Nanobody mutations against UPF0102 protein E7326_03090

The target is UPF0102 protein E7326_03090, from Clostridia.

Target sequence: MSGSDIVRVGLLGEMIALAALRRKGMKLVCRRYRGGSGEIDLVMQDGKTLVFTEVKYRPMGRVGDGLHAVMQDKRRRLRSAAAHYLAAHPGQLADVRFDCVEVTRAGIRHVKNAF

Starting nanobody: QVQLVESGGGLVQAGGSLRLSCAVSGRLSDNYAVGWFRQAPGKEREFVATILVFANYTLYADSVKGRFTISRDTAKNMVFLQMNSLKIEDTALYYCAVRQSPNYGLLRSPELASYWGQGTQVTVSS

Computed backbone of the complex, before any changes:
Amino acid sequence: MSGSDIVRVGLLGEMIALAALRRKGMKLVCRRYRGGSGEIDLVMQDGKTLVFTEVKYRPMGRVGDGLHAVMQDKRRRLRSAAAHYLAAHPGQLADVRFDCVEVTRAGIRHVKNAF
Amino acid sequence: QVQLVESGGGLVQAGGSLRLSCAVSGRLSDNYAVGWFRQAPGKEREFVATILVFANYTLYADSVKGRFTISRDTAKNMVFLQMNSLKIEDTALYYCAVRQSPNYGLLRSPELASYWGQGTQVTVSS
Repeated sequence: MSGSDIVRVGLLGEMIALAALRRKGMKLVCRRYRGGSGEIDLVMQDGKTLVFTEVKYRPMGRVGDGLHAVMQDKRRRLRSAAAHYLAAHPGQLADVRFDCVEVTRAGIRHVKNAF
Repeated sequence: QVQLVESGGGLVQAGGSLRLSCAVSGRLSDNYAVGWFRQAPGKEREFVATILVFANYTLYADSVKGRFTISRDTAKNMVFLQMNSLKIEDTALYYCAVRQSPNYGLLRSPELASYWGQGTQVTVSS
């Protein structure tokens, strides 16, 4: 499996997630923001709430059973990148939220306040 | 349960400085905000400053911007309000408050607060 195929597959999942979030009335702020010790797949605006979004692309519908430790490290990295984003974009923010969007063959699952 | 204890209030001349402290105790995660509010006689409680602790992201009321600084000591669960260039109109009972919610929201208005301290009096004389 080439690195090019892995990147292309990840981009498809993000595009699907973005389309779904836009259908819910959320607006894209930026994609693949890198800062601090991490990366944010999608930064979205949901009304007055700034939403840092992780996209999980699972085209084969597999369950990630032993991912609790991975989720804690991902949470830490996501919060680090979000803190960096907020420092670089001072302004009047009401709320901040961390969401997860899971994209599978069966559909899309959007979990608010996932982290 | 969370407890908040303010300290550092007192009497100070106009142009002077005070440092308020808020000790935050109890079970806390990094998904909360701390806010300072004040209430002058005959007025409603008003927002002064807030900090979103996971990001050290701060916001100030226009009336105190440039004069007051909110900060925290993560190791001791302490939040501070450094008040410089104090004016007579800063005279008020100052409250520390915490917002704890599933969102990582700033604490910009009193109705969002989950917990309140008892308040510490700041009196600025001419």

All structures and effects here come from comparing computed models of the complex, not from measurements.

Round 1. R99F/Y104R in the binder's CDR3 is predicted to be harmful. In the parent sequence, R99 forms a salt bridge with target D95, while Y104 lies against target R79, V96 and F98. The variant cannot be placed reliably. Losing the charge pair or bringing an arginine near target R79 could each be responsible.

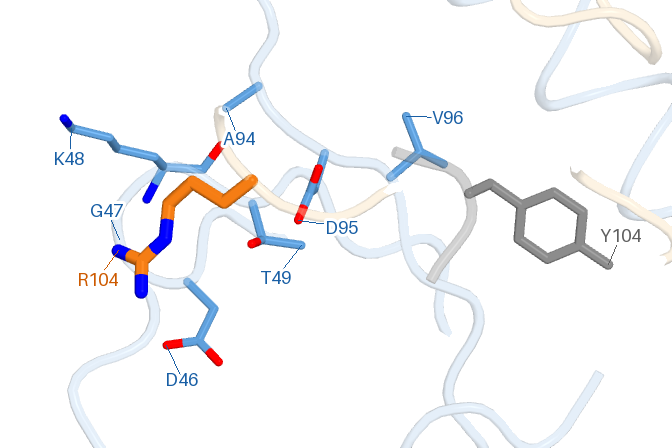
Y104R overlaid on the parent pose near target T49, D95 and V96, with the old side chain gray, the new one orange and target residues blue. Here and below, any dashes link polar atoms that lie close in one sampled model; only those that persist from model to model count as bonds in the text.

Round 2. P102T/R108L is predicted to be very harmful. Binder P102 originally rests against target N113, and binder R108 grazes target L93. These modest contacts do not explain so large a loss, and the variant's position is uncertain.

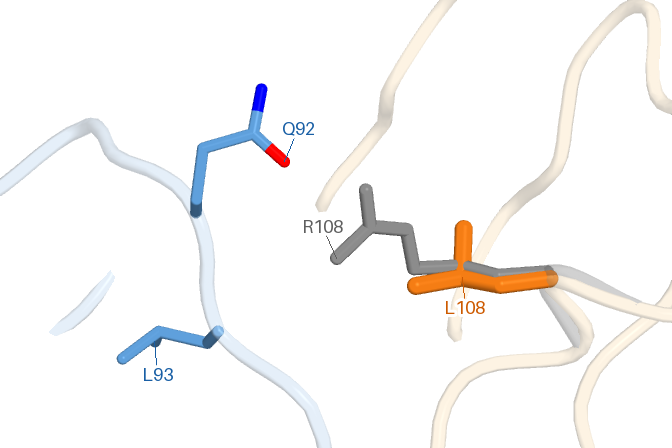
R108L overlaid on the parent pose beside target Q92 and L93.

Round 3. L59Y/Y104H is predicted to be harmless, with no real gain, and is not kept. Neither residue at binder position 59 makes a steady contact. H104 retains the hydrogen bond to target R79 and the contact with F98, but loses its interactions with V96. Binder P102 also leaves target N113.

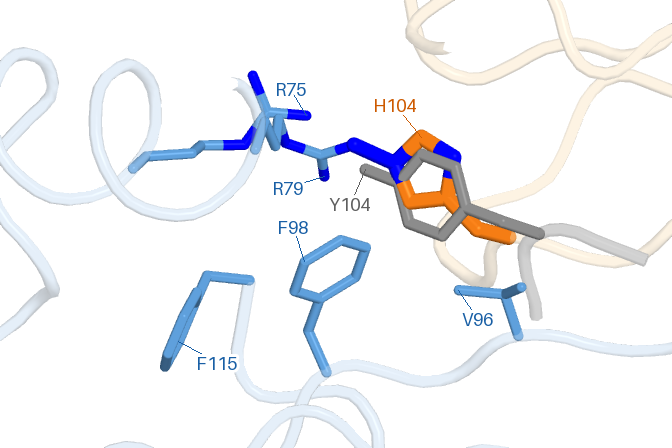
Y104H with target R79, V96 and F98.

Round 4. For G105F, the prediction is harmful. The glycine only brushes target D95 and V96, and the variant has no dependable pose. A large ring may not fit here, or the loop may need glycine's backbone freedom.

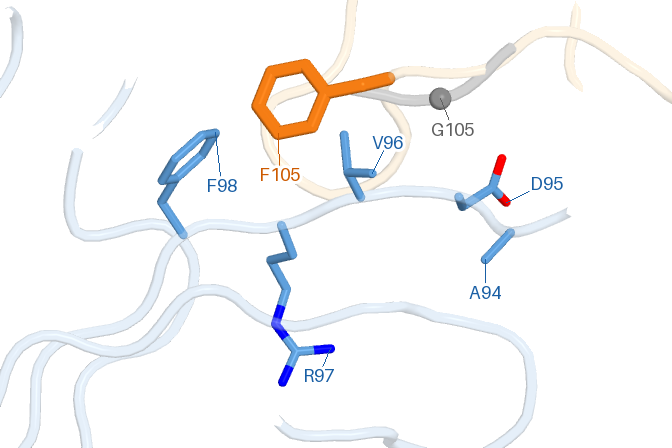
G105F near target D95, V96 and R97.

Round 5. Y57F, in CDR2, is predicted to be harmful. The tyrosine lies against target L86 and L93 and hydrogen-bonds to the backbone of G91. The new contacts are uncertain, but only the hydroxyl is removed, which suggests that its bond to the backbone matters.

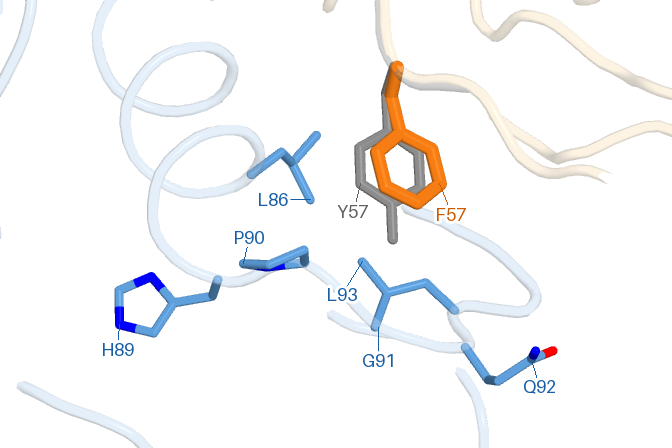
Y57F overlaid on the parent pose near target L86, G91 and L93.

Round 6. Together, L59V/R108F are predicted to be harmful. Binder L59 has no lasting contact in the parent sequence, and R108 just reaches target L93. With no reliable placement of the variant, the contacts leave the loss unexplained.

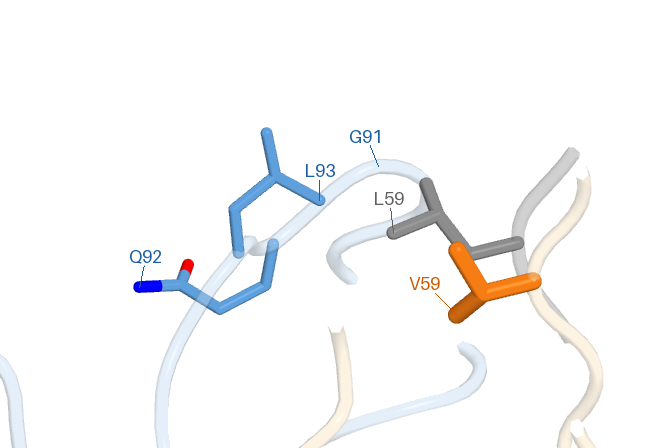
L59V near target G91, Q92 and L93.

Round 7. Y57R is predicted to be very helpful, and the variant becomes the parent sequence. Arginine stays against target L86 and trades tyrosine's bond to G91 for hydrogen bonds to the backbone of target L86, H89 and Q92. Its guanidinium group probably suits the carbonyls exposed where the target helix gives way to a loop. Elsewhere, binder D30 settles against target R79 and binder N103 engages target T49 and D95, while binder P102 loses its packing with target N113.

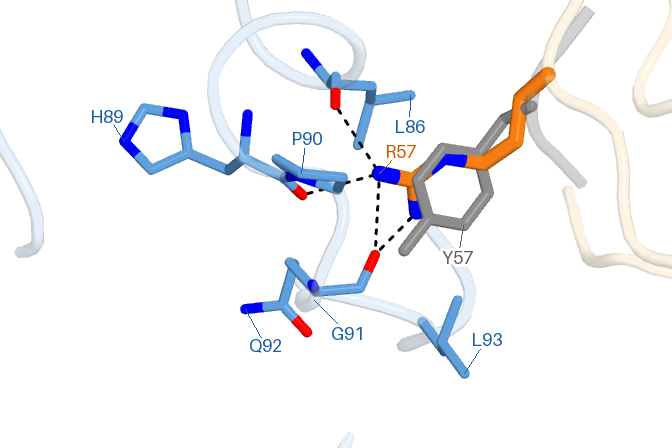
Y57R with target L86, H89, G91 and Q92.

Round 8. R57M is predicted to be harmful. Methionine cannot donate arginine's hydrogen bonds and only skims target L86 and Q92, which again points to a need for a donor here. A new contact between binder F54 and target L86 does not make up the difference.

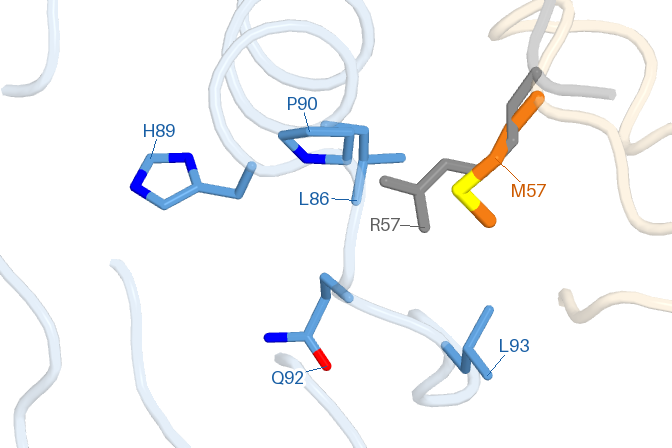
R57M with target L86, H89 and Q92.

Round 9. The CDR2 mutation F54M is predicted to be very harmful. The phenylalanine covers target R79, A82 and A83 on the helix and V96 and F98 on the strand. The variant cannot be positioned with confidence. This largely nonpolar patch seems to favor a rigid ring over a flexible chain.

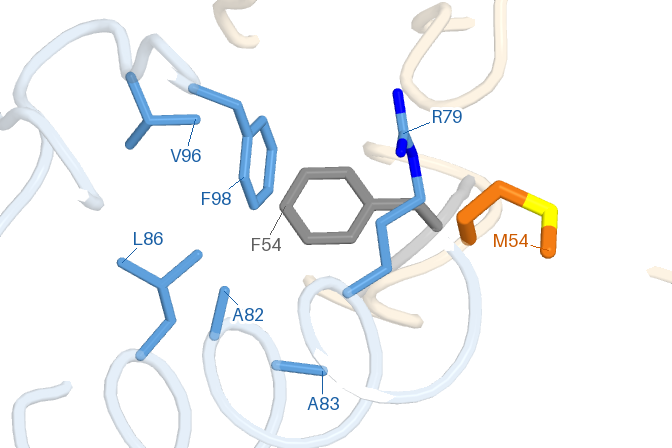
F54M overlaid on the parent pose among target R79, A82, A83, V96 and F98.

Round 10. A33S/Y104F is predicted to be helpful, and both mutations enter the parent sequence. F104 exchanges tyrosine's hydrogen bond to target R79 for packing against that residue. It still touches target V96 and F98 and keeps the backbone hydrogen bond with V96. Binder D30 loses its packing with target R79, and binder N103 its bond to target T49. Binder position 33 has no steady contact either way, so F104 is the likelier cause, though neither mutation is tested alone.

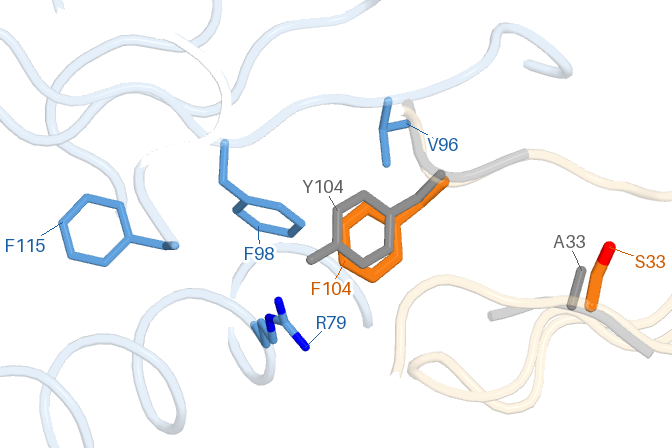
A33S/Y104F with target R79, V96 and F98.

Round 11. F104L/G105L is predicted to be very harmful. It removes the ring lying against target R79, V96 and F98 and adds bulk where glycine grazes target D95. No trustworthy pose emerges, and either mutation could contribute.

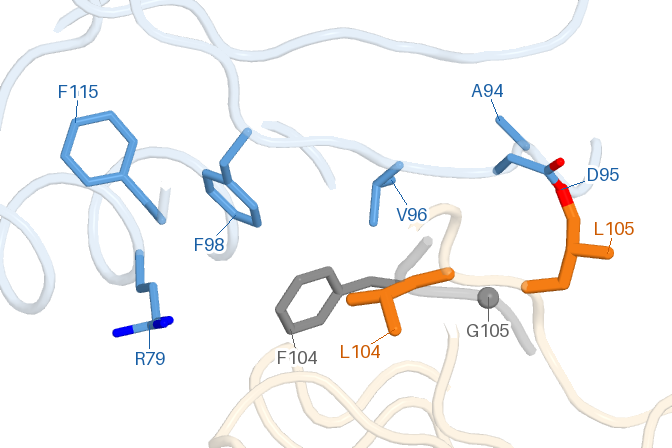
F104L/G105L with target R79, D95, V96 and F98.

Round 12. On its own, G105M is predicted to be very harmful. Methionine presses against target D95, which loses both its salt bridge with binder R99 and its contact with binder N103. N103 shifts to target R97 and N113, and binder R57 swaps a backbone bond from target P90 to L86. The added side chain appears to displace better partners of D95.

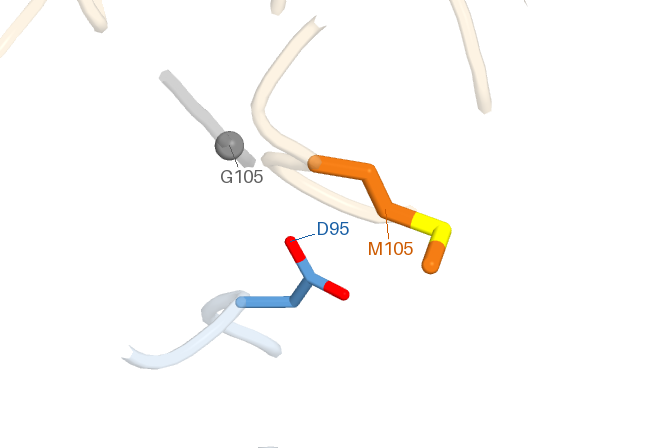
G105M beside target D95.

Round 13. A harmful effect is predicted for D30S/F104L. Serine gives up the salt bridges that binder D30, in CDR1, makes with target R75 and R79. Leucine keeps the interactions with target V96 and F98 but no longer reaches R79. Binder N103 regains its bond to target T49, while binder R57 loses that to target P90. Both mutations take contacts from R79, so the cost may be shared.

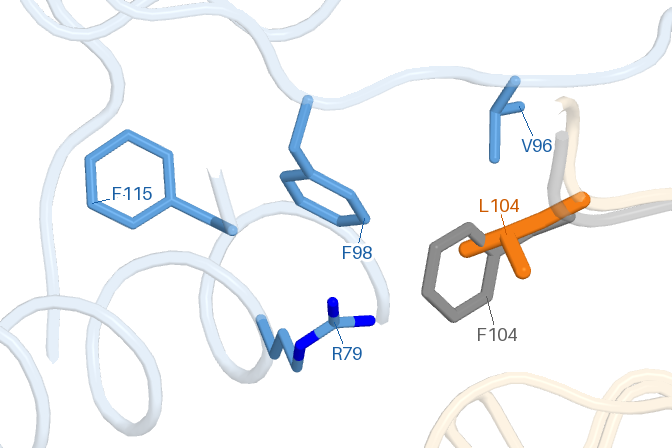
F104L with target R79, V96 and F98.

Round 14. R57Y/G105A is predicted to be very harmful. Tyrosine still touches target L86 and bonds to the backbone of Q92, but arginine's bonds to H89 and P90 are gone. Alanine now sits against target D95. Reversing round 7 plausibly explains much of the loss, although crowding by the alanine may add to it.

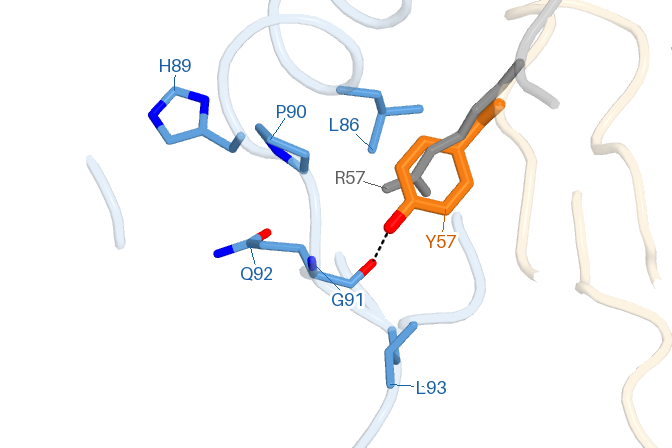
R57Y with target L86, H89, P90 and Q92.

Round 15. With G105Y/R108T, the prediction is very harmful. In the parent sequence, R108 now leans on target L93 and G105 lightly touches target D95. The variant's contacts cannot be established. The loss fits the other replacements of G105, but shortening residue 108 may matter too.

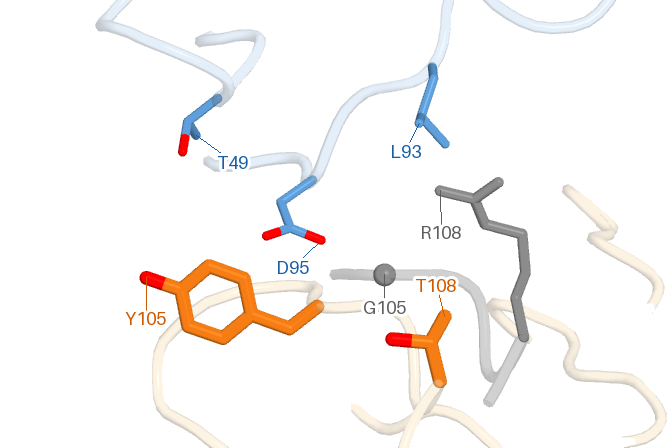
G105Y/R108T with target T49, L93 and D95.

Round 16. N103M is predicted to be harmless, changing little, and is not carried forward. Methionine preserves asparagine's contact with target D95 and adds one with target T49, so extra contact here brings no evident benefit.

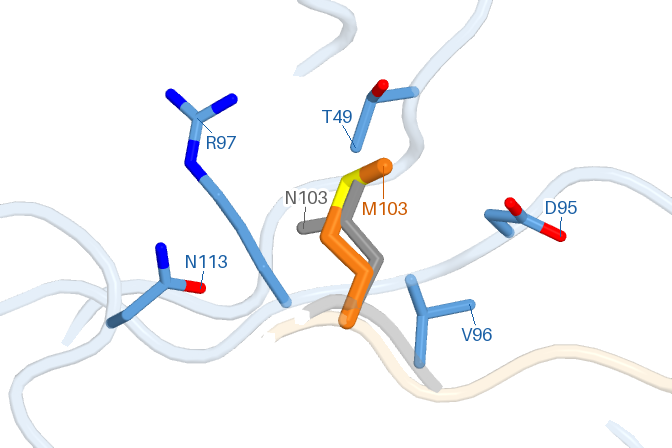
N103M with target T49 and D95.

Round 17. D30S/P102G is predicted to be harmful. Serine offers a hydrogen bond to target R79 in place of the salt bridges with R75 and R79, and glycine loses proline's faint contact with target N113. The missing negative charge is a plausible cause, as in round 13, though a more flexible CDR3 could also be costly.

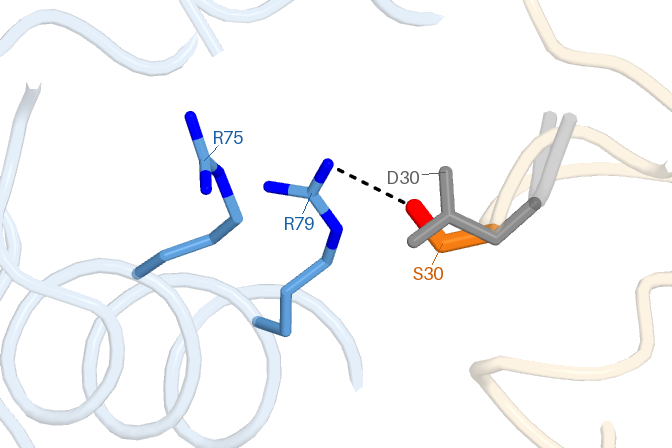
D30S with target R75 and R79.

The best design is the parent sequence from round 10, carrying A33S/Y57R/Y104F. It is predicted to be far better than the start, and its interface is modelled with moderate confidence.

Final nanobody: QVQLVESGGGLVQAGGSLRLSCAVSGRLSDNYSVGWFRQAPGKEREFVATILVFANRTLYADSVKGRFTISRDTAKNMVFLQMNSLKIEDTALYYCAVRQSPNFGLLRSPELASYWGQGTQVTVSS

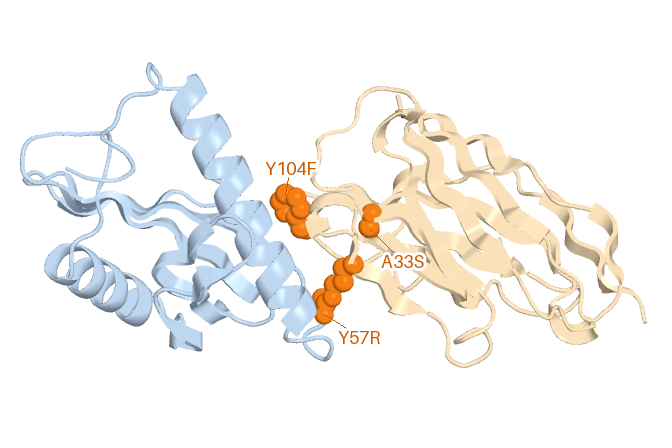
The final complex, with the target pale blue, the binder pale orange and the side chains from A33S/Y57R/Y104F as orange spheres.

The predictions favor aromatic rings at binder positions 54 and 104, covering the target patch formed by R79, V96 and F98, with the backbone of 104 bonded to V96. Phenylalanine occupies both in the best design, although the evidence at 104 comes only from paired mutations. The clearest gain is arginine at binder position 57, donating hydrogen bonds to the target backbone at H89, P90 and Q92. Charge pairs flank the aromatic rings: binder D30 with target R75 and R79, and binder R99 with target D95, though neither is tested in isolation.

The predictions disfavor a nonpolar residue at binder position 57, methionine at 54 and added bulk at 105, where every variant that replaces glycine fares worse. Binder R108, beside target L93, also looks worth keeping, since every pair that changes it is predicted to be harmful.